# Mutating a minibinder against 2-hydroxychromene-2-carboxylate isomerase

The starting design is a three-helix, 64-residue minibinder set against 2-hydroxychromene-2-carboxylate isomerase from an Acidobacteriota bacterium. Every structure and binding effect described here is computed, not measured.

Target sequence: MIQVPFYFDFISPYSWLALTQAPKMSARLGIRWELRPVVYAKLLEAHGLLGPGEVPAKRKAMFADLLRCSHLLGQPFSGPPAHPFRSLQALRIACLFRKQDGALDLCLALANAAWAEGRDLTDMAVLAEVVAAQGLLAEGLEERLQEPDLKADLRALTDGALAAGVFGVPTFLHDGELFWGHDRMEHLEKRITGDLPPAGEQLKELQRLRRGTDRPSLPVKGK

Starting binder: MSEEEKFEESFENNYPEAADWFMEEEGLSEEEAREKAEKELREWAEDYKDEDFDFFKVYLLLLI

Structure prediction before any mutation:
Amino acid sequence: MIQVPFYFDFISPYSWLALTQAPKMSARLGIRWELRPVVYAKLLEAHGLLGPGEVPAKRKAMFADLLRCSHLLGQPFSGPPAHPFRSLQALRIACLFRKQDGALDLCLALANAAWAEGRDLTDMAVLAEVVAAQGLLAEGLEERLQEPDLKADLRALTDGALAAGVFGVPTFLHDGELFWGHDRMEHLEKRITGDLPPAGEQLKELQRLRRGTDRPSLPVKGK
Amino acid sequence: MSEEEKFEESFENNYPEAADWFMEEEGLSEEEAREKAEKELREWAEDYKDEDFDFFKVYLLLLI
């Protein structure tokens, strides 16, 4: 069975849209998602990337796009109480349960709580309620999320994403190729079915192109 | 350097852009924007205190 790494962060509404489409796509293709929750803020820091929040017009355009996408996909949108929001505890929950049956449904329920239901993912009562509603053990959840090994596991997932070249979420990894964005799930499907041929040698040639200029970037203080 | 001194240095490095964002997107006065930026940065710093990256550098750059 093909297993596809699926990198996401609940702070991303496009990760939410990808999660809404993931169950049907995996069932249709007979594949499994390998869930990899990551701390998107660390991807930004490591790459010195600018987000749409840096450019107000870009942020507005992306919200308009989000509303179009949610409508066309039939996904009710309510939006979280604030954006950006602190998604770290929700990511730790995804990490804690990611190897268990029902993990995909849990991740979808967490994303829906924020984006479809307008709930506060910084509220441990909300998080525990979502976990319990999925039939998963919510007892002692807050203490379990503070365990050093769990924090290290999420950190390792995020570092692994960086090592794989992931720079944004959602991202899917298949046969060494990154498919970045919920709107690239169609490309991923066609690559798996064979309706989209691999890029082949031309990709290697493009990767060897000399850069015509260097973009100024923020210093990255990775250590 | 104490943890409070580290916070104050990071806050001053990031405050002007955070305040501009709140003034522009929420219509806050400069005083209100500074208060909100400090409150949010302290809450995010507390949540991310055990992470191995500088969250202050990315607060303004954080994507959807």
């Amino acid at each position: 069975m093909i297993q596809v790494p699926f990198y996401f962060d609940f702070i991303s509404p496009y990760s939410w849209l990808a999660l809404t489409q993931a169950p049907k796509m995996s069932a249709r293709l007979g594949i499994r998602w390998e869930l990899r929750p990551v701390v998107y803020a660390k991807l930004l820091e490591a790459h010195g990337l600018l987000g749409p929040g840096e450019v107000p017009a870009k942020r507005k355009a992306m919200f308009a796009d989000l509303l179009r996408c949610s409508h066309l996909l039939g996904q009710p949108f309510s939006g979280p109480p604030a954006h950006p929001f602190r998604s770290l505890q929700a990511l730790r929950i995804a990490c804690l349960f990611r190897k268990q049956d029902g993990a995909l449904d849990l991740c979808l329920a967490l994303a829906n709580a924020a984006w479809a239901e307008g709930r506060d993912l910084t509220d441990m009562a909300v998080l525990a309620e979502v976990v319990a509603a999925q039939g998963l053990l919510a007892e002692g959840l807050e203490e379990r999320l503070q365990e050093p090994d769990l924090k290290a596991d999420l950190r390792a997932l995020t570092d692994g994403a960086l090592a794989a070249g992931v720079f944004g979420v959602p991202t899917f990894l298949h046969d060494g190729e990154l498919f970045w964005g919920h709107d690239r799930m169609e490309h991923l499907e066609k690559r798996i079915t064979g309706d989209l041929p691999p890029a082949g040698e031309q990709l290697k040639e493009l990767q060897r192109l000399r850069r015509g200029t260097d973009r100024p970037s923020l210093p990255v203080k990775g250590k | 350097m104490s943890e409070e001194e580290k916070f104050e240095e990071s806050f001053e490095n990031n405050y002007p852009e955070a305040a501009d964002w709140f003034m522009e997107e929420e219509g806050l006065s400069e005083e209100e924007a500074r208060e909100k930026a400090e409150k949010e940065l302290r809450e995010w710093a507390e949540d991310y205190k055990d992470e191995d990256f500088d969250f202050f550098k990315v607060y303004l750059l954080l994507l959807i």

The binder's second helix lays Trp44, Asp47 and Tyr48 along the target stretch from Pro84 to Leu88. In the following loop, Asp50, Glu51 and Asp52 form salt bridges with target Lys151, Arg92 and Lys42, respectively. Binder Phe53 and the third helix cover the target helix around Ala41. Each step mutates the working design, meaning the best binder so far.

## Step 1: Phe53 to Asp, Phe55 to Ser

With aspartate in place of Phe53 and serine in place of Phe55, the complex is predicted to form less readily. Both rings originally touch target Ala41, and Phe53 also covers target Val39, Lys42 and Glu45. The variant cannot be placed reliably, perhaps because small polar groups cover this patch poorly. The starting design stays.

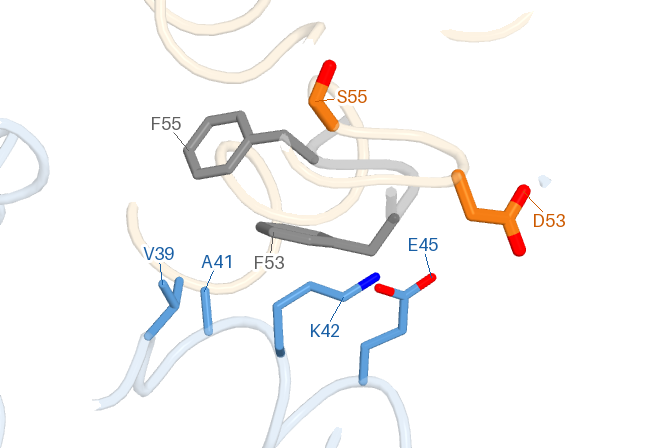
Aspartate and serine in place of Phe53 and Phe55 near target Val39, Ala41, Lys42 and Glu45, with old side chains gray, new ones orange and target residues blue. In every panel, a dashed line is a polar contact in that particular model; only those that persist from model to model count as bonds in the text.

## Step 2: Glu43 to Ile, Phe53 to Ile, Leu61 to Met, Ile64 to Gln

For isoleucine in place of both Glu43 and Phe53, methionine in place of Leu61 and glutamine in place of Ile64, the prediction is better binding. Ile43 rests against target Arg86, which the glutamate only grazes, while Ile53 retains target Ala41 and Lys42. Met61 trades target Leu50 for Leu44 and Leu49. Gln64 exchanges packing against target Phe63 and His83 for a backbone hydrogen bond with target Arg59.

Elsewhere, binder Tyr48 gains a hydrogen bond to the target's Ser87 backbone, and binder Asp52 escapes the like charge of target Asp159. Better packing and less repulsion may both contribute, but no single mutation can be credited. All four carry forward.

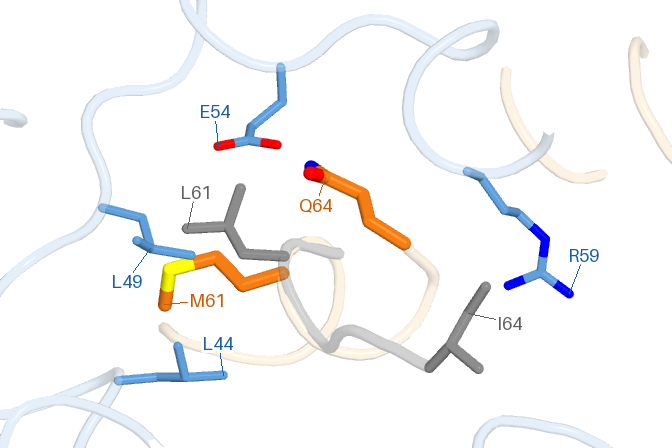
Glutamine and methionine in place of Ile64 and Leu61 near target Leu44, Leu49, Glu54 and Arg59, with the old binder overlaid on the new pose.

## Step 3: Asp50 to Met

With methionine in place of Asp50, predicted binding goes down sharply. The loop aspartate makes a salt bridge with target Lys151 and a backbone hydrogen bond with target Arg155. Methionine cannot pair with a positive charge, which may explain why no dependable pose emerges. Asp50 stays.

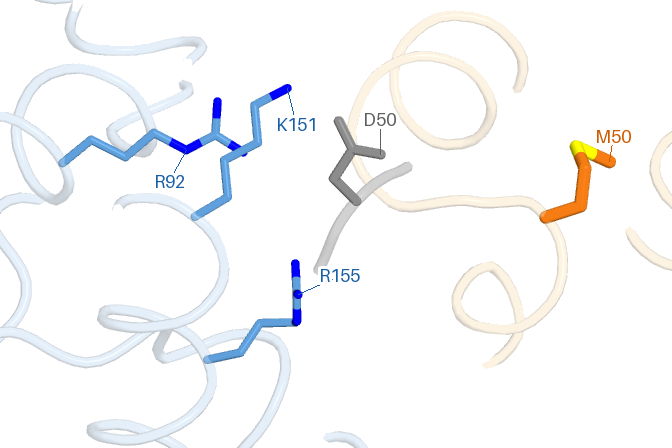
Methionine in place of Asp50, overlaid on the earlier pose, with target Arg92, Lys151 and Arg155.

## Step 4: Glu9 to Ile

The predicted affinity with isoleucine in place of Glu9 roughly equals that of the working design. Neither residue makes lasting contact with the target from this first-helix position, and the mutation is dropped.

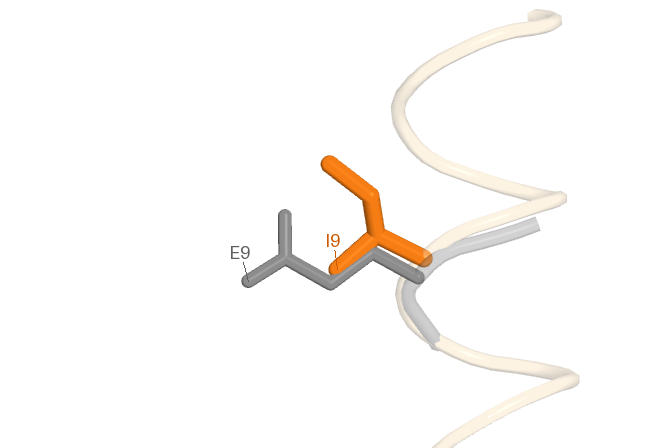
Isoleucine in place of Glu9, with the old binder overlaid on the new pose and no target residue nearby.

## Step 5: Asp50 to Glu

With glutamate in place of Asp50, the modelled complex forms about as readily. The longer acid preserves both interactions with target Lys151 and Arg155. Set beside the methionine result, this suggests that charge matters more here than exact length. The working design keeps aspartate.

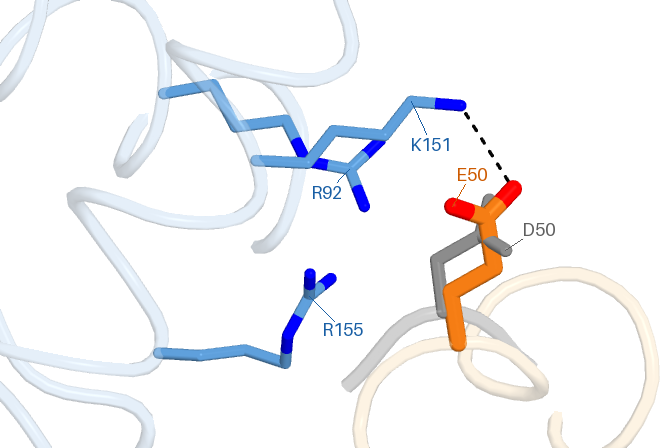
Glutamate in place of Asp50, with target Arg92, Lys151 and Arg155.

## Step 6: Phe56 to Pro

For proline in place of Phe56, the computed verdict is better binding. Neither residue steadily touches the target, although binder Tyr48 gains a hydrogen bond to the target's Leu88 backbone. Proline restricts the backbone and often suits a helix's first turn, so it may help position the third helix and preceding loop. It is kept.

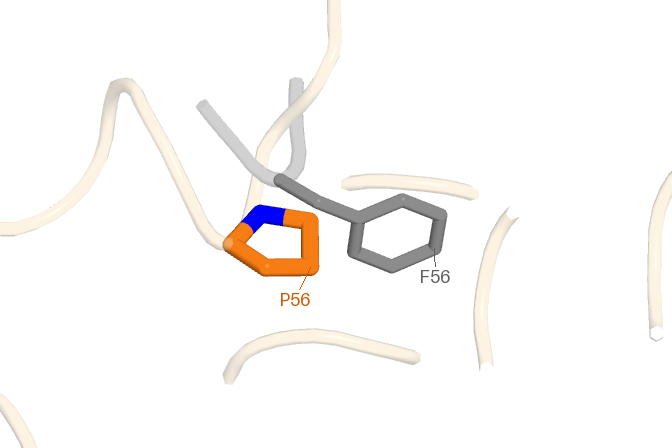
Proline in place of Phe56, with no target residue close enough to draw.

## Step 7: Tyr15 to Ala, Asp47 to Glu

With alanine in place of Tyr15 and glutamate in place of Asp47, predicted binding goes up. Glu47 keeps the salt bridge to target Arg86 and adds a hydrogen bond to target Gln89, while binder Asp52 gains a salt bridge with target Lys42. Glutamate's longer reach is a plausible cause. Position 15, in the first helix, has no steady target contact either way, but an indirect contribution remains possible. Both mutations carry forward.

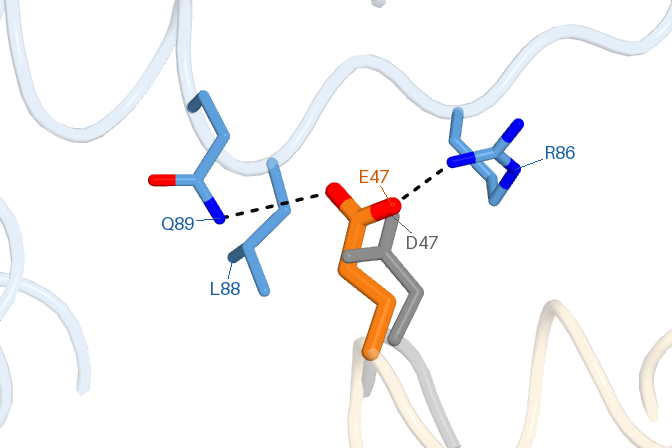
Glutamate in place of Asp47, with target Arg86, Leu88 and Gln89.

## Step 8: Leu63 to Ile

The affinity expected from isoleucine in place of Leu63 about matches that of the working design. Both isomers lean on target Pro84 from the end of the third helix, so the branching appears unimportant. Leucine stays.

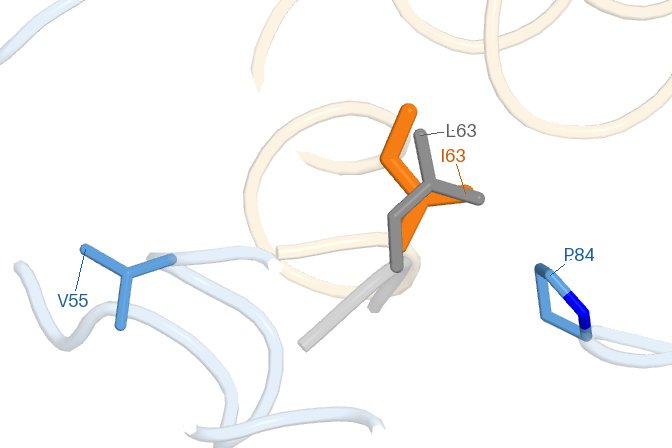
Isoleucine in place of Leu63, with target Val55 and Pro84.

## Step 9: Ile43 to Asp, Trp44 to Asp, Glu47 to Gln, Glu51 to Met

With aspartate in place of both Ile43 and Trp44, glutamine in place of Glu47 and methionine in place of Glu51, the complex is predicted to form far less readily. No trustworthy pose remains. The mutations remove the bulky groups covering target Pro84, Phe85 and Arg86, along with the acids paired with target Arg86 and Arg92. Any of these losses could matter, and the new aspartates apparently cannot compensate. All four are discarded.

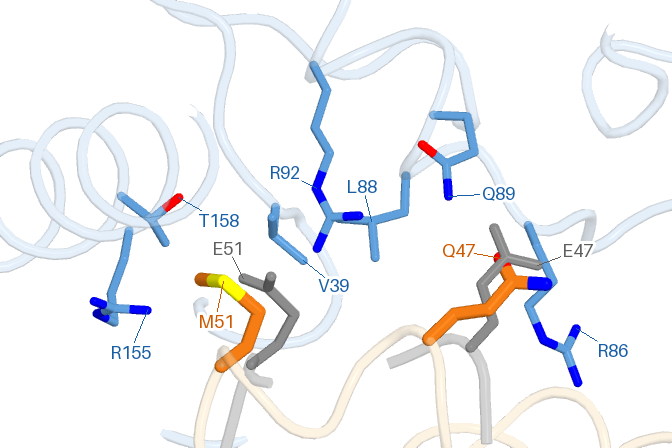
Methionine and glutamine in place of Glu51 and Glu47, with target residues including Arg86, Gln89 and Arg92.

## Step 10: Tyr48 to Gln, Glu51 to Val

For glutamine in place of Tyr48 and valine in place of Glu51, the prediction is much worse binding. Both original residues lie against target Leu88. The tyrosine also hydrogen-bonds to the target backbone, and the glutamate pairs with target Arg92. The variant's placement is uncertain, and losing the ring, the charge or both may be responsible. Neither mutation is kept.

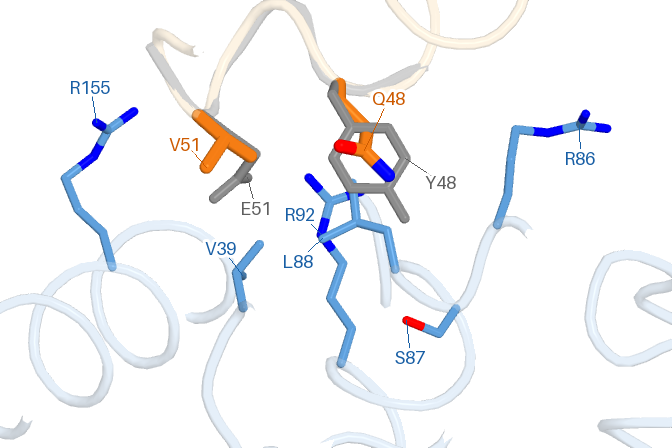
Valine and glutamine in place of Glu51 and Tyr48, with target residues including Ser87, Leu88 and Arg92.

## Step 11: Trp21 to Leu, Glu47 to Leu

With leucine in place of both Trp21 and Glu47, modelled binding goes down. Position 21, in the first helix, loses touch with target Arg59. Leu47 sits against target Arg86 and Leu88 but offers no salt bridge or side-chain hydrogen bond, and binder Asp52 loses its salt bridge too. New packing, including binder Tyr59 against target Pro84, seems insufficient to offset this. Both mutations are dropped.

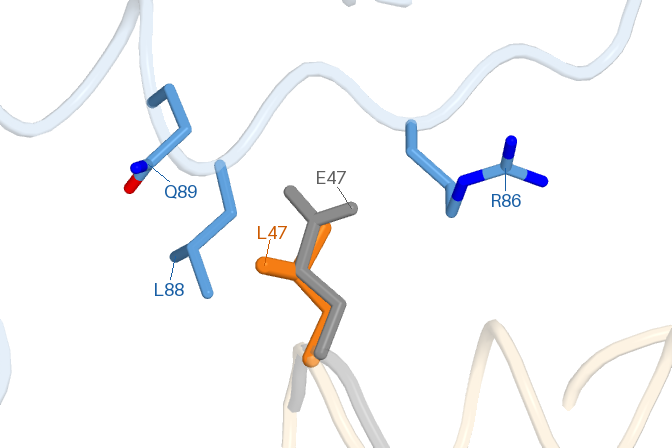
Leucine in place of Glu47, with target Arg86, Leu88 and Gln89.

## Step 12: Phe55 to Met

The predicted affinity conferred by methionine in place of Phe55 exceeds that of the working design. Both third-helix side chains merely brush target Ala41, and binder Tyr48 loses its hydrogen bond to target Leu88, so the contacts do not explain the gain. Met55 carries forward.

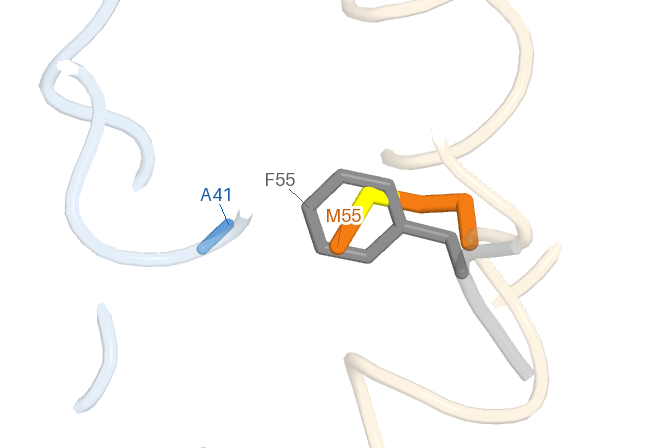
Methionine in place of Phe55, with target Ala41.

## Step 13: Ala45 to Ser

With serine in place of Ala45, the complex is expected to form about as readily. This second-helix position makes no steady target contact in either form. Binder Tyr48 regains its bond to target Leu88 without evident benefit, and alanine stays.

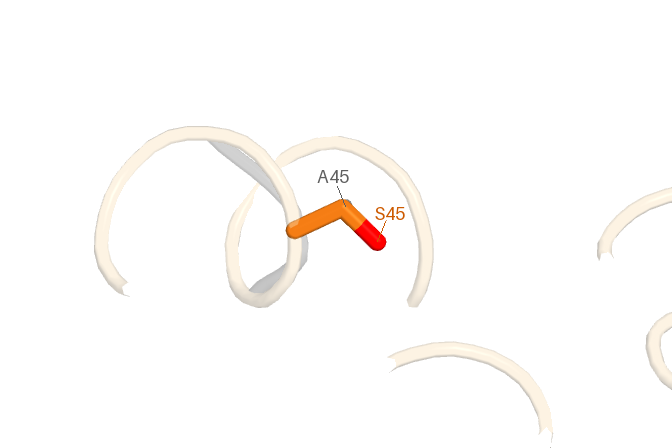
Serine in place of Ala45, with no target residue nearby.

## Step 14: Glu47 to Gln, Tyr48 to Arg

For glutamine in place of Glu47 and arginine in place of Tyr48, the computed verdict is far worse binding. The variant has no reliable pose. It lacks the acid paired with target Arg86 and the tyrosine bonded to target Ser87, and its added positive charge may repel Arg86. These effects cannot be separated, and both mutations are discarded.

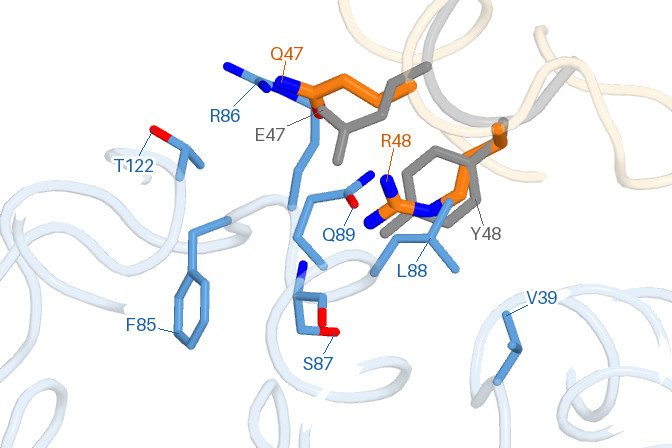
Arginine and glutamine in place of Tyr48 and Glu47, overlaid on the earlier pose, with target residues including Arg86, Ser87 and Gln89.

## Step 15: Gln64 to Arg

With arginine in place of Gln64, predicted binding stays about level. The binder's terminal residue shifts from target Gly53 to Glu54, packing against that acid without forming a salt bridge. Glutamine stays.

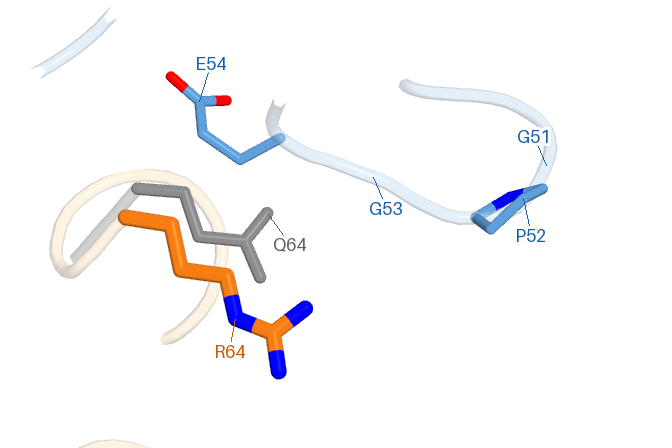
Arginine in place of Gln64, with target Gly51, Pro52, Gly53 and Glu54.

## The resulting design

The best design is the one from step 12, combining the mutations of steps 2, 6, 7 and 12. It is predicted to bind far better than the start, and its interface is modelled with confidence.

Final binder: MSEEEKFEESFENNAPEAADWFMEEEGLSEEEAREKAEKELRIWAEEYKDEDIDMPKVYLMLLQ

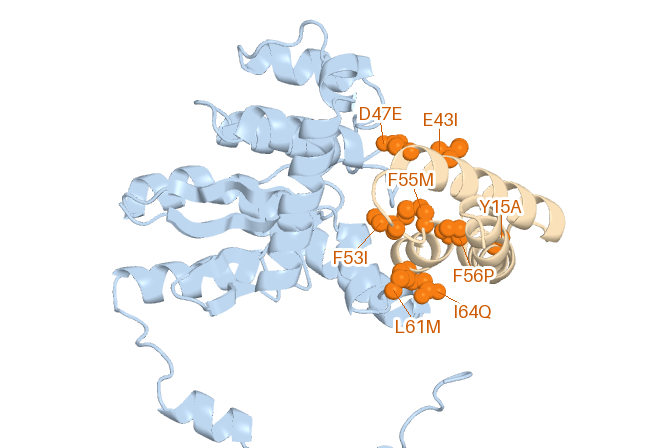
The whole final complex, with the target pale blue, the binder pale orange and side chains that differ from the start as orange spheres.

## What this target wants

The predictions favor acids facing the target's basic residues: binder Glu47 at target Arg86, aspartate or glutamate at position 50 beside target Lys151, Glu51 at target Arg92 and Asp52 at target Lys42. Of these, only position 50 is tested alone.

They also favor keeping the aromatic Trp44 and Tyr48, alongside Ile43, over the target's Pro84 to Leu88 stretch, and Trp21 against target Arg59. Nonpolar binder residues Ile53, Val58, Met61 and Leu62 cover the patch around target Ala41 and Leu44. Binder Met55 and Pro56 each improve predicted binding despite little or no direct contact.

The changes to avoid are a nonpolar residue at binder position 50 and combinations that neutralize Glu47 or Glu51 while removing an interface aromatic. Small polar residues at both 53 and 55 are also disfavored.